Reading a Binder Against a Methanoregulaceae Transposase Zinc-Finger Domain

Our target is the zinc-finger domain of a transposase of the IS204/IS1001/IS1096/IS1165 type, from Methanoregulaceae.

Target sequence: MIDNPKENAKNVPRTIARKYLVPNMLVDIIQSAICGFEGKKFENLASCPFCRGEVTGYDYKKRHFASIIGPGGTRTIEVHVKRFSCRQCGRISAAEAPFYPDTRVGRPVVDLCITLSEKMPYHRTARVLEQMGLAIDRGSVRNYARRDIGPIPCTDIYGFRIPMSVITLSLYPRGG

Starting binder sequence: DDEEEKKELAKKLAKLAKKLIKKYKGNPDAARFLKILAKMIKESPDDFKKKSLKKLIKELKKYA

This is the structural model for those sequences.
């Protein structure tokens, strides 16, 4: 994209065209980070969040983390979240896991919706996410991008605001 | 001068990523991610701002 200004009046404006182009290497790093969650287990819950009582293991639930667009169709990335039963109140609670409340995708995907939308409209964010290979509808992008979850550490890569959660969460479980 | 400093930061970040790849060899997902990051920096250094390279170095050092 991009030619001289007169010819470009027939084409995509220079500024908009660069915002929409996602280099293949950025796609690779985003997908590598997201796919690294496939099958991960989250098992940490110290006590009942309702009454602070002692908890015991109950079961595991699969949670949808992300959907990846591939040549054979959409691939679902799922994680396993342990649930616990409270010995005191009997309520069932889930382990700490990388999800915000009332969301249907993992925290890094929500963070991407927010940080990308800092500099572009929601519909362009949706197109950028689609180029990154993330299957997420425009309504969900708008819903998540409007959330106030506080400051999200991020860095600029290829002109896109990429949340550090994409970069750092895949580096667990070890410090050493 | 800024381009020279940016090249030095890119080299430092790539070296840090390679060091972390060795440390995280028991975590294949982390190692793969770090290999892609190192390749991205090596092949497209001009697509990174100096400030972004500094942030990446700072954050990745926490895991070294």
């Amino acid at each position: 994209m991009i030619d001289n200004p007169k010819e470009n009046a027939k084409n995509v404006p220079r500024t908009i065209a660069r915002k929409y182009l996602v280099p293949n290497m950025l796609v690779d790093i985003i997908q590598s980070a997201i796919c690294g969650f496939e099958g991960k287990k989250f098992e940490n819950l110290a006590s009942c969040p309702f009454c602070r009582g002692e908890v015991t293991g109950y079961d595991y639930k699969k949670r949808h983390f992300a959907s990846i667009i591939g040549p054979g169709g959409t691939r679902t990335i799922e994680v396993h979240v342990k649930r616990f039963s409270c010995r005191q109140c009997g309520r069932i609670s889930a382990a700490e896991a990388p999800f915000y409340p009332d969301t249907r995708v993992g925290r890094p995907v929500v963070d991407l919706c927010i940080t990308l939308s800092e500099k572009m409209p929601y519909h362009r964010t949706a197109r950028v996410l689609e180029q990154m290979g993330l299957a997420i509808d425009r309504g969900s992008v708008r819903n998540y991008a409007r959330r106030d979850i506080g400051p999200i550490p991020c860095t600029d890569i290829y002109g896109f605001r990429i949340p550090m959660s994409v970069i750092t969460l895949s580096l667990y479980p070890r410090g050493g | 001068d800024d381009e020279e400093e940016k090249k030095e930061l890119a080299k430092k970040l790539a070296k840090l990523a390679k060091k972390l790849i060795k440390k995280y060899k028991g975590n294949p997902d982390a190692a793969r991610f770090l290999k892609i990051l190192a390749k991205m920096i090596k092949e497209s250094p001009d697509d990174f701002k100096k400030k972004s390279l500094k942030k990446l170095i700072k954050e990745l050092k926490k895991y070294a």

All the structures here, and every effect on binding we discuss, come out of a structure prediction model; none of it has been measured in a laboratory.

Let's begin on the binder's second helix, near its start, at residue 29. Any binding benefit from D29Y? Yes, a predicted benefit, and a plain one, so Y29 joins the parent sequence. The old D29 rests only against the target's G36. Y29 covers both C35 and G36, and its own backbone hydrogen-bonds to the target's S32. A likely reason is size: a broad aromatic ring offers this patch more surface than a small charged side chain does.

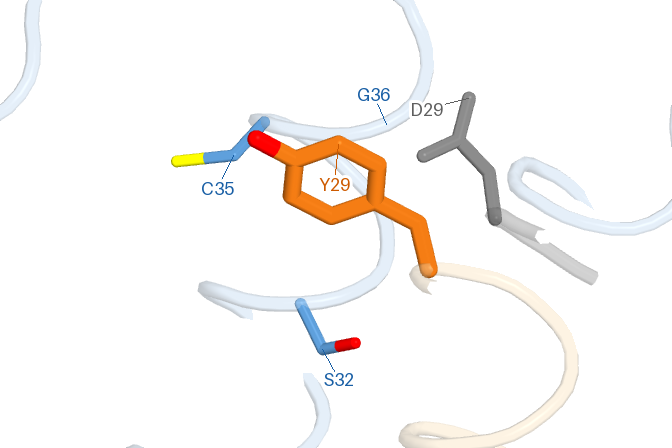
Close-up of D29Y beside the target's S32, C35 and G36, with the old side chain in gray, the new one in orange and the target's residues in blue. In every panel, a dashed line is a polar contact in that particular model; the description keeps to bonds found in a majority of the models.

Now two mutations at once: I36T in the middle of helix 2, and K55I in helix 3. Statement: together they would impair recognition of the target. True? Not true; predicted recognition stays steady, and the parent sequence stays as it was. T36 keeps I36's contacts with the target's D28 and I29 and adds a hydrogen bond to D28. I55 still touches T155 and gains M164, but gives up the hydrogen bond that K55 makes to the backbone of C154. Perhaps the gains and losses cancel, though a pair cannot tell us what either mutation does alone.

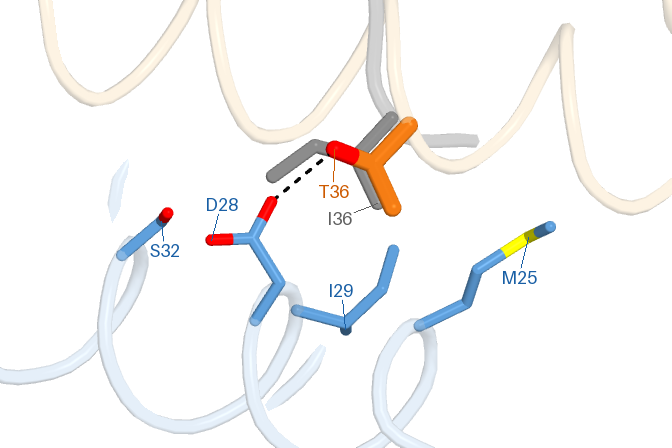
Close-up of I36T beside the target's M25, D28, I29 and S32.

Next, two loop positions: N27R, just before helix 2, and D47E, just after it. Determine whether binding rises with the two together. Yes, it is predicted to rise plainly, and both mutations are carried forward. N27 makes only slight contact with the target's S170 and R174. R27 hydrogen-bonds to the backbone of S170 and Y172, even though it sits close to R174, which has the same charge. E47 keeps D47's contact with the target's Y158, and the two residues now share a backbone-to-backbone hydrogen bond. The longer, polar reach of arginine is a reasonable explanation, but the round does not separate it from the change at 47.

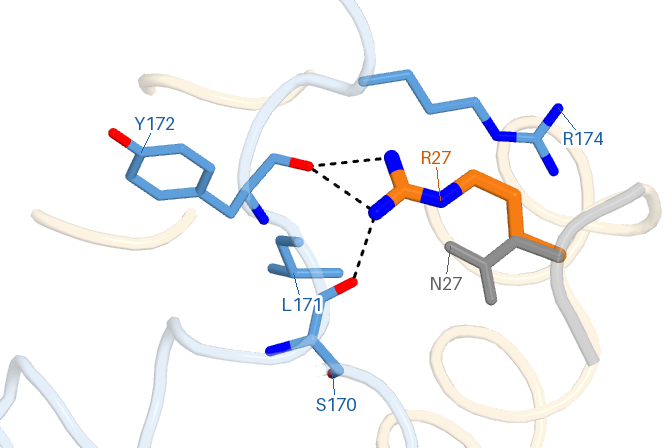
Close-up of N27R beside the target's S170, L171, Y172 and R174.

Back to helix 2, at residue 33. Would F33W disrupt binding to the target? Yes, binding is predicted to be disrupted, by a plain margin, so F33 stays. Here is the puzzle: F33 rests on the target's I29 and I167, while W33 touches those two and also S32, A33 and L171. More contact, yet a poorer prediction. One inference is that tryptophan is simply too large and rigid to sit here without strain. The contact list alone doesn't settle it.

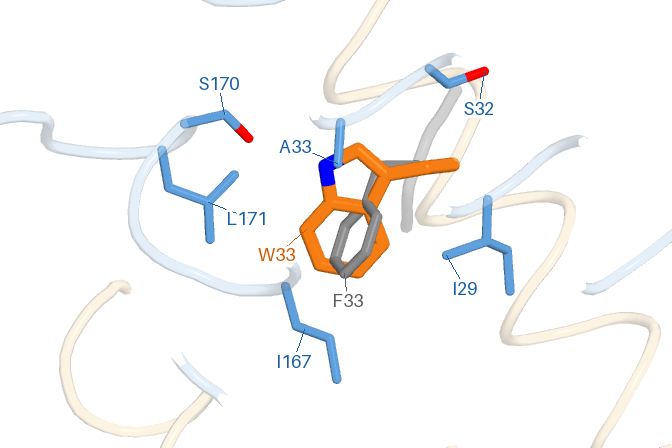
Close-up of F33W beside the target's I29, S32, A33, I167, S170 and L171.

Another pair: L34V in helix 2 and E47M in the loop that follows. Explain how they change binding to the target. They are predicted to erode it, plainly, and neither is kept. L34 lies against the target's L171, and the smaller V34 hardly reaches it. M47 holds on to both the contact and the backbone hydrogen bond that E47 has with Y158. The lost bulk at 34 fits the result, but so might the lost charge at 47, and nothing here isolates either one.

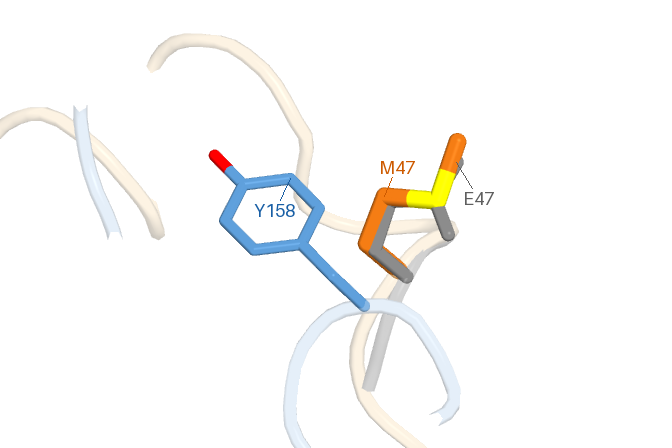
Close-up of E47M beside the target's Y158.

One step along the same loop is residue 48. Does F48N do anything to binding at all? Yes, it is predicted to weaken it, plainly, and F48 remains. F48 lies against the target's I157. N48 makes only faint contact with D156, I157 and Y158, and the backbone hydrogen bond between E47 and Y158 disappears too. The likely reason is polarity: a small polar side chain is a poor partner for isoleucine.

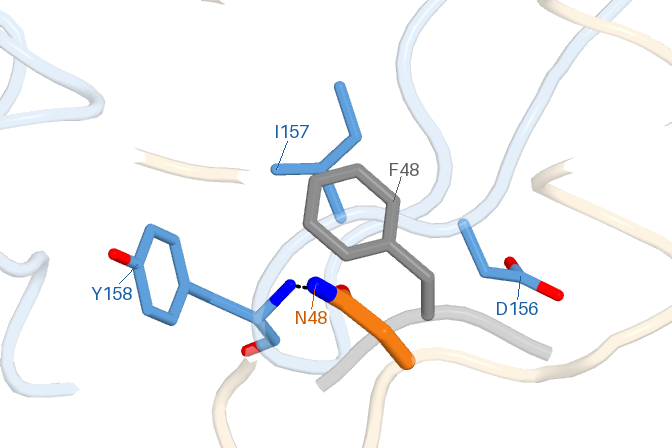
Close-up of F48N beside the target's D156, I157 and Y158.

And the next residue, still in the loop: any binding benefit from K49P? Yes, a predicted benefit, again a plain one, and P49 enters the parent sequence. This may surprise you, because K49 has a salt bridge with the target's D156, and P49 merely rests against that residue. K49 also sits near the target's K119, a like charge, and that closeness goes away. The inference I would offer is that proline's restricted backbone suits this loop well enough to outweigh the lost salt bridge.

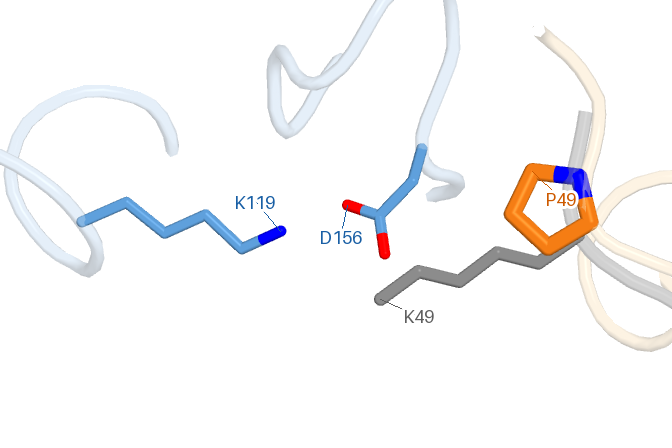
Close-up of K49P beside the target's K119 and D156.

What about a swap between two greasy side chains, at residue 40 near the end of helix 2? Statement: M40L would impair recognition of the target. True? True, recognition is predicted to be impaired, and by a large margin, so M40 stays. M40 touches the target's M25, I29 and Y158, whereas L40 keeps M25 and Y158 but loses I29. Nearby, S44 no longer rests on Y158. Leucine's shorter side chain may not reach as far, but these changes look modest for so steep a fall, and the contacts don't fully explain it.

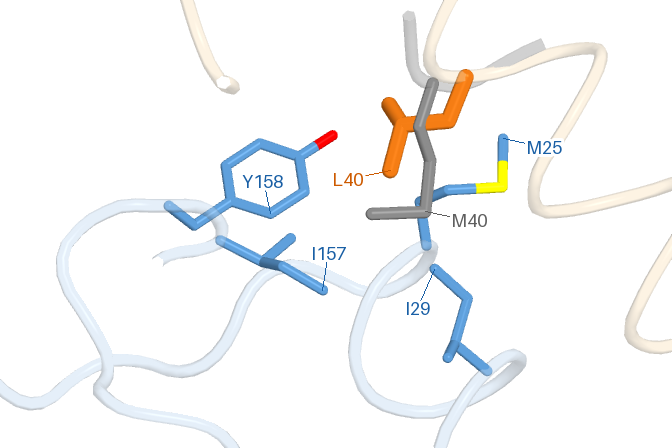
Close-up of M40L beside the target's M25, I29, I157 and Y158.

We return to the loop, where the parent sequence now has proline at 49. Determine whether binding rises after P49H. No, it is predicted to fall, and to fall far, so the proline stays. P49 rests against the target's D156, while H49 has no lasting contact with the target. Histidine lacks proline's built-in stiffness, which may be what this loop needs, and that reading also fits the earlier exchange of lysine for proline.

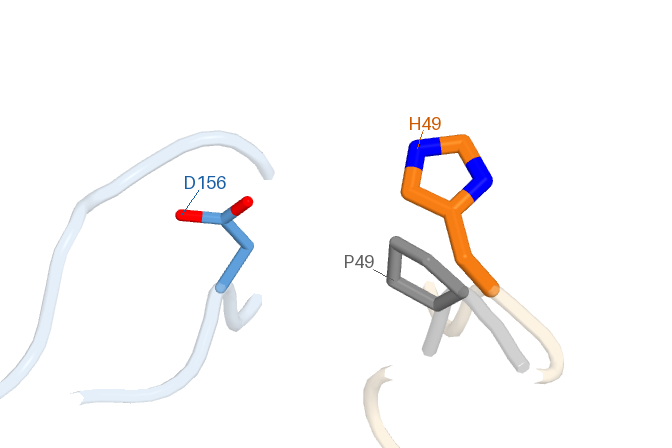
Close-up of P49H beside the target's D156.

Now the middle of helix 2 once more. Would L37K disrupt binding to the target? Yes, predicted binding is badly disrupted, and L37 is retained. L37 sits against the target's I29. With K37, the model cannot settle on a dependable placement for the binder, so there are no new contacts to read. The plain inference is that a charged lysine is unwelcome where a nonpolar side chain meets isoleucine.

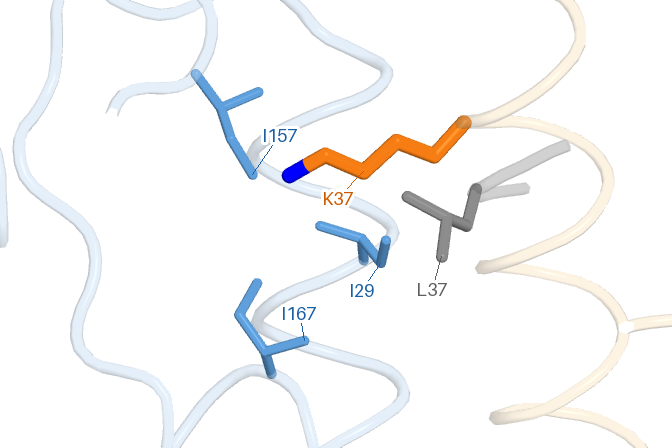
Close-up of L37K, laid onto the earlier design's pose, beside the target's I29, I157 and I167.

I36T comes back here with a different companion, Y63F, near the end of helix 3. Explain how the pair changes binding to the target. It is predicted to boost it, plainly, and both mutations go into the parent sequence. T36 keeps I36's contacts with D28 and I29, adds M25, and hydrogen-bonds to D28. F63 stays on the target's T168 and L171 and trades R174 for Y172. Elsewhere, the binder's R32 forms a salt bridge with D28, and Y29 hydrogen-bonds to R75. Threonine's ability to pair with a charged neighbor is a fair inference, but the credit belongs to the pair.

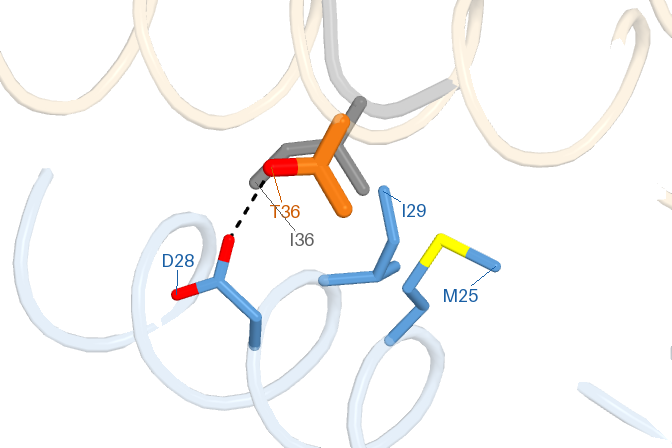
Close-up of I36T beside the target's M25, D28 and I29.

Residue 33 gets a second look. Does F33M do anything to binding at all? Yes, it is predicted to strengthen it, plainly, and M33 replaces F33 in the parent sequence. F33 touches the target's I29, A33 and I167; M33 touches those and also S32 and L171. Recall that W33 reaches the same five residues and fares worse, so the number of neighbors cannot be the whole story. Methionine is slimmer and more flexible than either aromatic, and may fit among them with less strain.

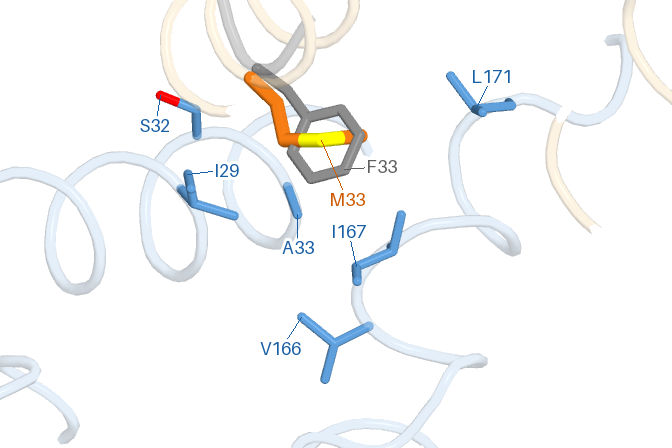
Close-up of F33M beside the target's I29, S32, A33, V166, I167 and L171.

Let's move to residue 39, also in helix 2. Any binding benefit from K39R? No predicted benefit, and no harm either, so K39 stays. Both side chains rest against the target's M25 and do nothing else there. Lysine and arginine are both long and positively charged, so an even result is unsurprising.

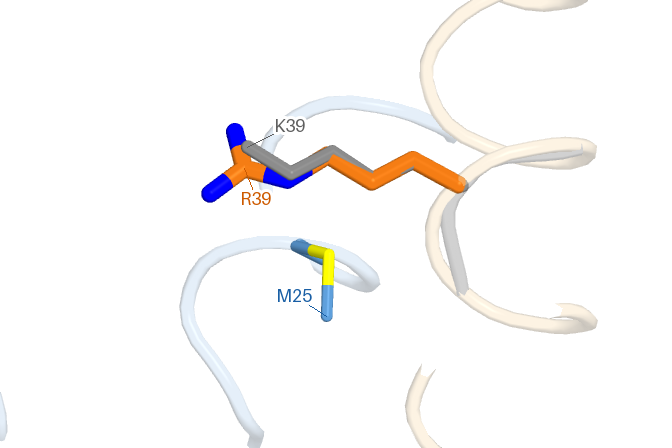
Close-up of K39R beside the target's M25.

Suppose we keep that mutation and add one in the loop after the helix, making K39R with S44E. Statement: the pair would impair recognition of the target. True? Not true; predicted recognition stays steady, and the parent sequence is unchanged. R39 still rests on M25, and E44, like S44, touches the target's Y158 and hydrogen-bonds to it. Since K39R is neutral by itself, S44E seems to add little either way, perhaps because both side chains are polar enough to keep that hydrogen bond.

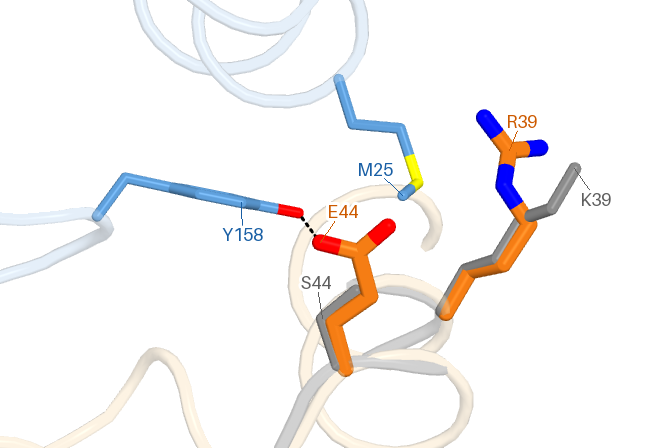
Close-up of S44E and K39R beside the target's M25 and Y158.

Residue 34 comes up again, this time alone. Determine whether binding rises after L34R. No, it is predicted to fall, and by a large margin, so L34 stays. In the current parent sequence L34 only grazes the target's L171, so its contacts give little warning of this. With R34 the model finds no placement it can stand behind. Perhaps a long charged side chain is poorly tolerated beside a leucine, but that is only an inference.

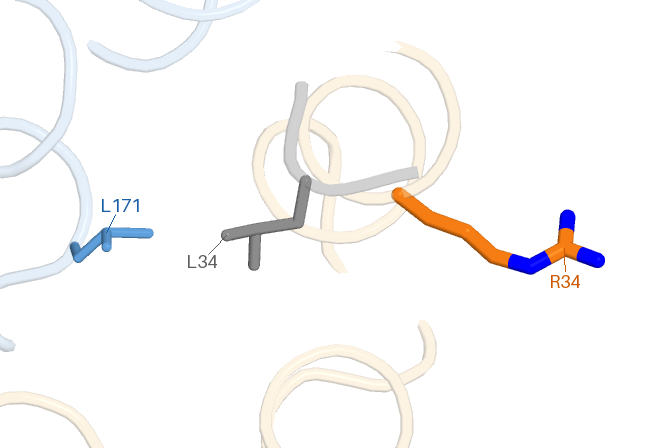
Close-up of L34R, laid onto the earlier design's pose, beside the target's L171.

Next, L37F in helix 2 together with K55E in helix 3. Would the pair disrupt binding to the target? No, predicted binding looks undisturbed, and neither mutation is carried forward. F37 rests on the target's I29 just as L37 does. E55 exchanges K55's contact with M164 for a hydrogen bond to T155. Phenylalanine is nonpolar like leucine, which may be why position 37 accepts it, although a pair could hide two small opposing effects.

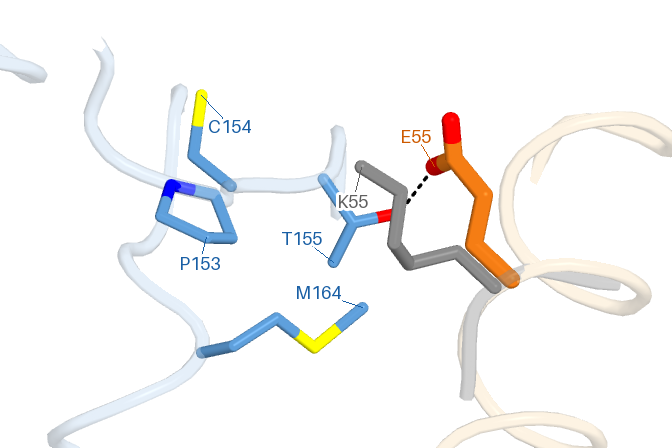
Close-up of K55E beside the target's P153, C154, T155 and M164.

One more question, in helix 3. Explain how E59R changes binding to the target. It is predicted to leave binding as is, so E59 stays. E59 rests on the target's M164; R59 does too and adds P153, while K55 loses its own contact with M164. That gain and that loss may offset each other, even though the charge at 59 is reversed.

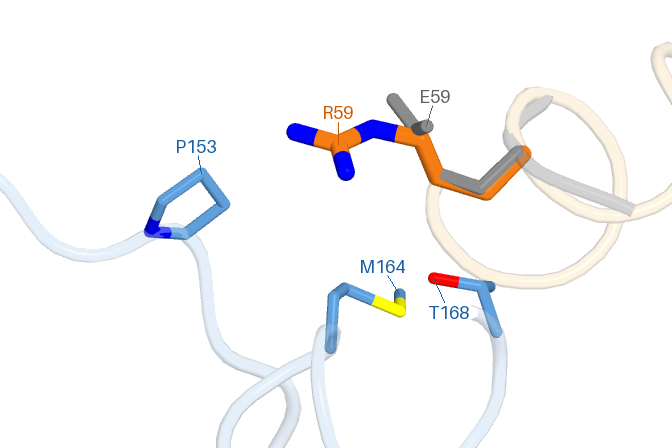
Close-up of E59R beside the target's P153, M164 and T168.

So where do the rounds leave us? The best design is the parent sequence as it stands after F33M, carrying D29Y, N27R, D47E, K49P, I36T, Y63F and F33M. It is predicted to bind far better than the starting design, though whether it really binds is unknown.

Final binder sequence: DDEEEKKELAKKLAKLAKKLIKKYKGRPYAARMLKTLAKMIKESPDEFPKKSLKKLIKELKKFA

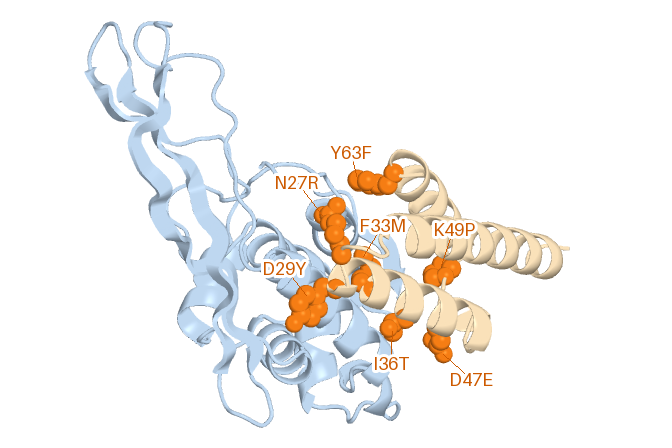
The whole final complex, with the target in pale blue, the binder in pale orange and the side chains that differ from the start as orange spheres.

What, then, does this target want from a binder? The predictions favor a second helix with a nonpolar face laid against the target's M25, I29, A33, I167 and L171. At 33 they favor flexible methionine over phenylalanine, and phenylalanine over bulky tryptophan. At 40 they favor methionine strongly over leucine. At 37 they favor a nonpolar side chain: leucine serves, phenylalanine appears acceptable within its pair, and lysine is to be avoided. At 34 leucine is favored and arginine is to be avoided; valine remains in doubt, because it was tried only alongside E47M.

Around that core, tyrosine at 29 suits the patch formed by C35 and G36. Threonine at 36 can hydrogen-bond to D28, but it was neutral in one pair and helpful in another, so its own value is unsettled. Arginine at 27 reaches the target's backbone near S170 and Y172, and glutamate at 47 shares a backbone hydrogen bond with Y158, yet those two arrived together and share the credit. Phenylalanine at 63 likewise shares its credit with threonine at 36.

In the loop after helix 2, the predictions favor an aromatic side chain at 48, against I157, over a small polar one. At 49 they favor proline over both lysine and histidine, even at the cost of a salt bridge. Positions 39 and 59 look tolerant of the changes tried, and 44 and 55 probably are as well, though those two were tested only in pairs. Y24, R32, S52 and L56 also touch the target in the final model, but no round changes them, so their importance remains an open question.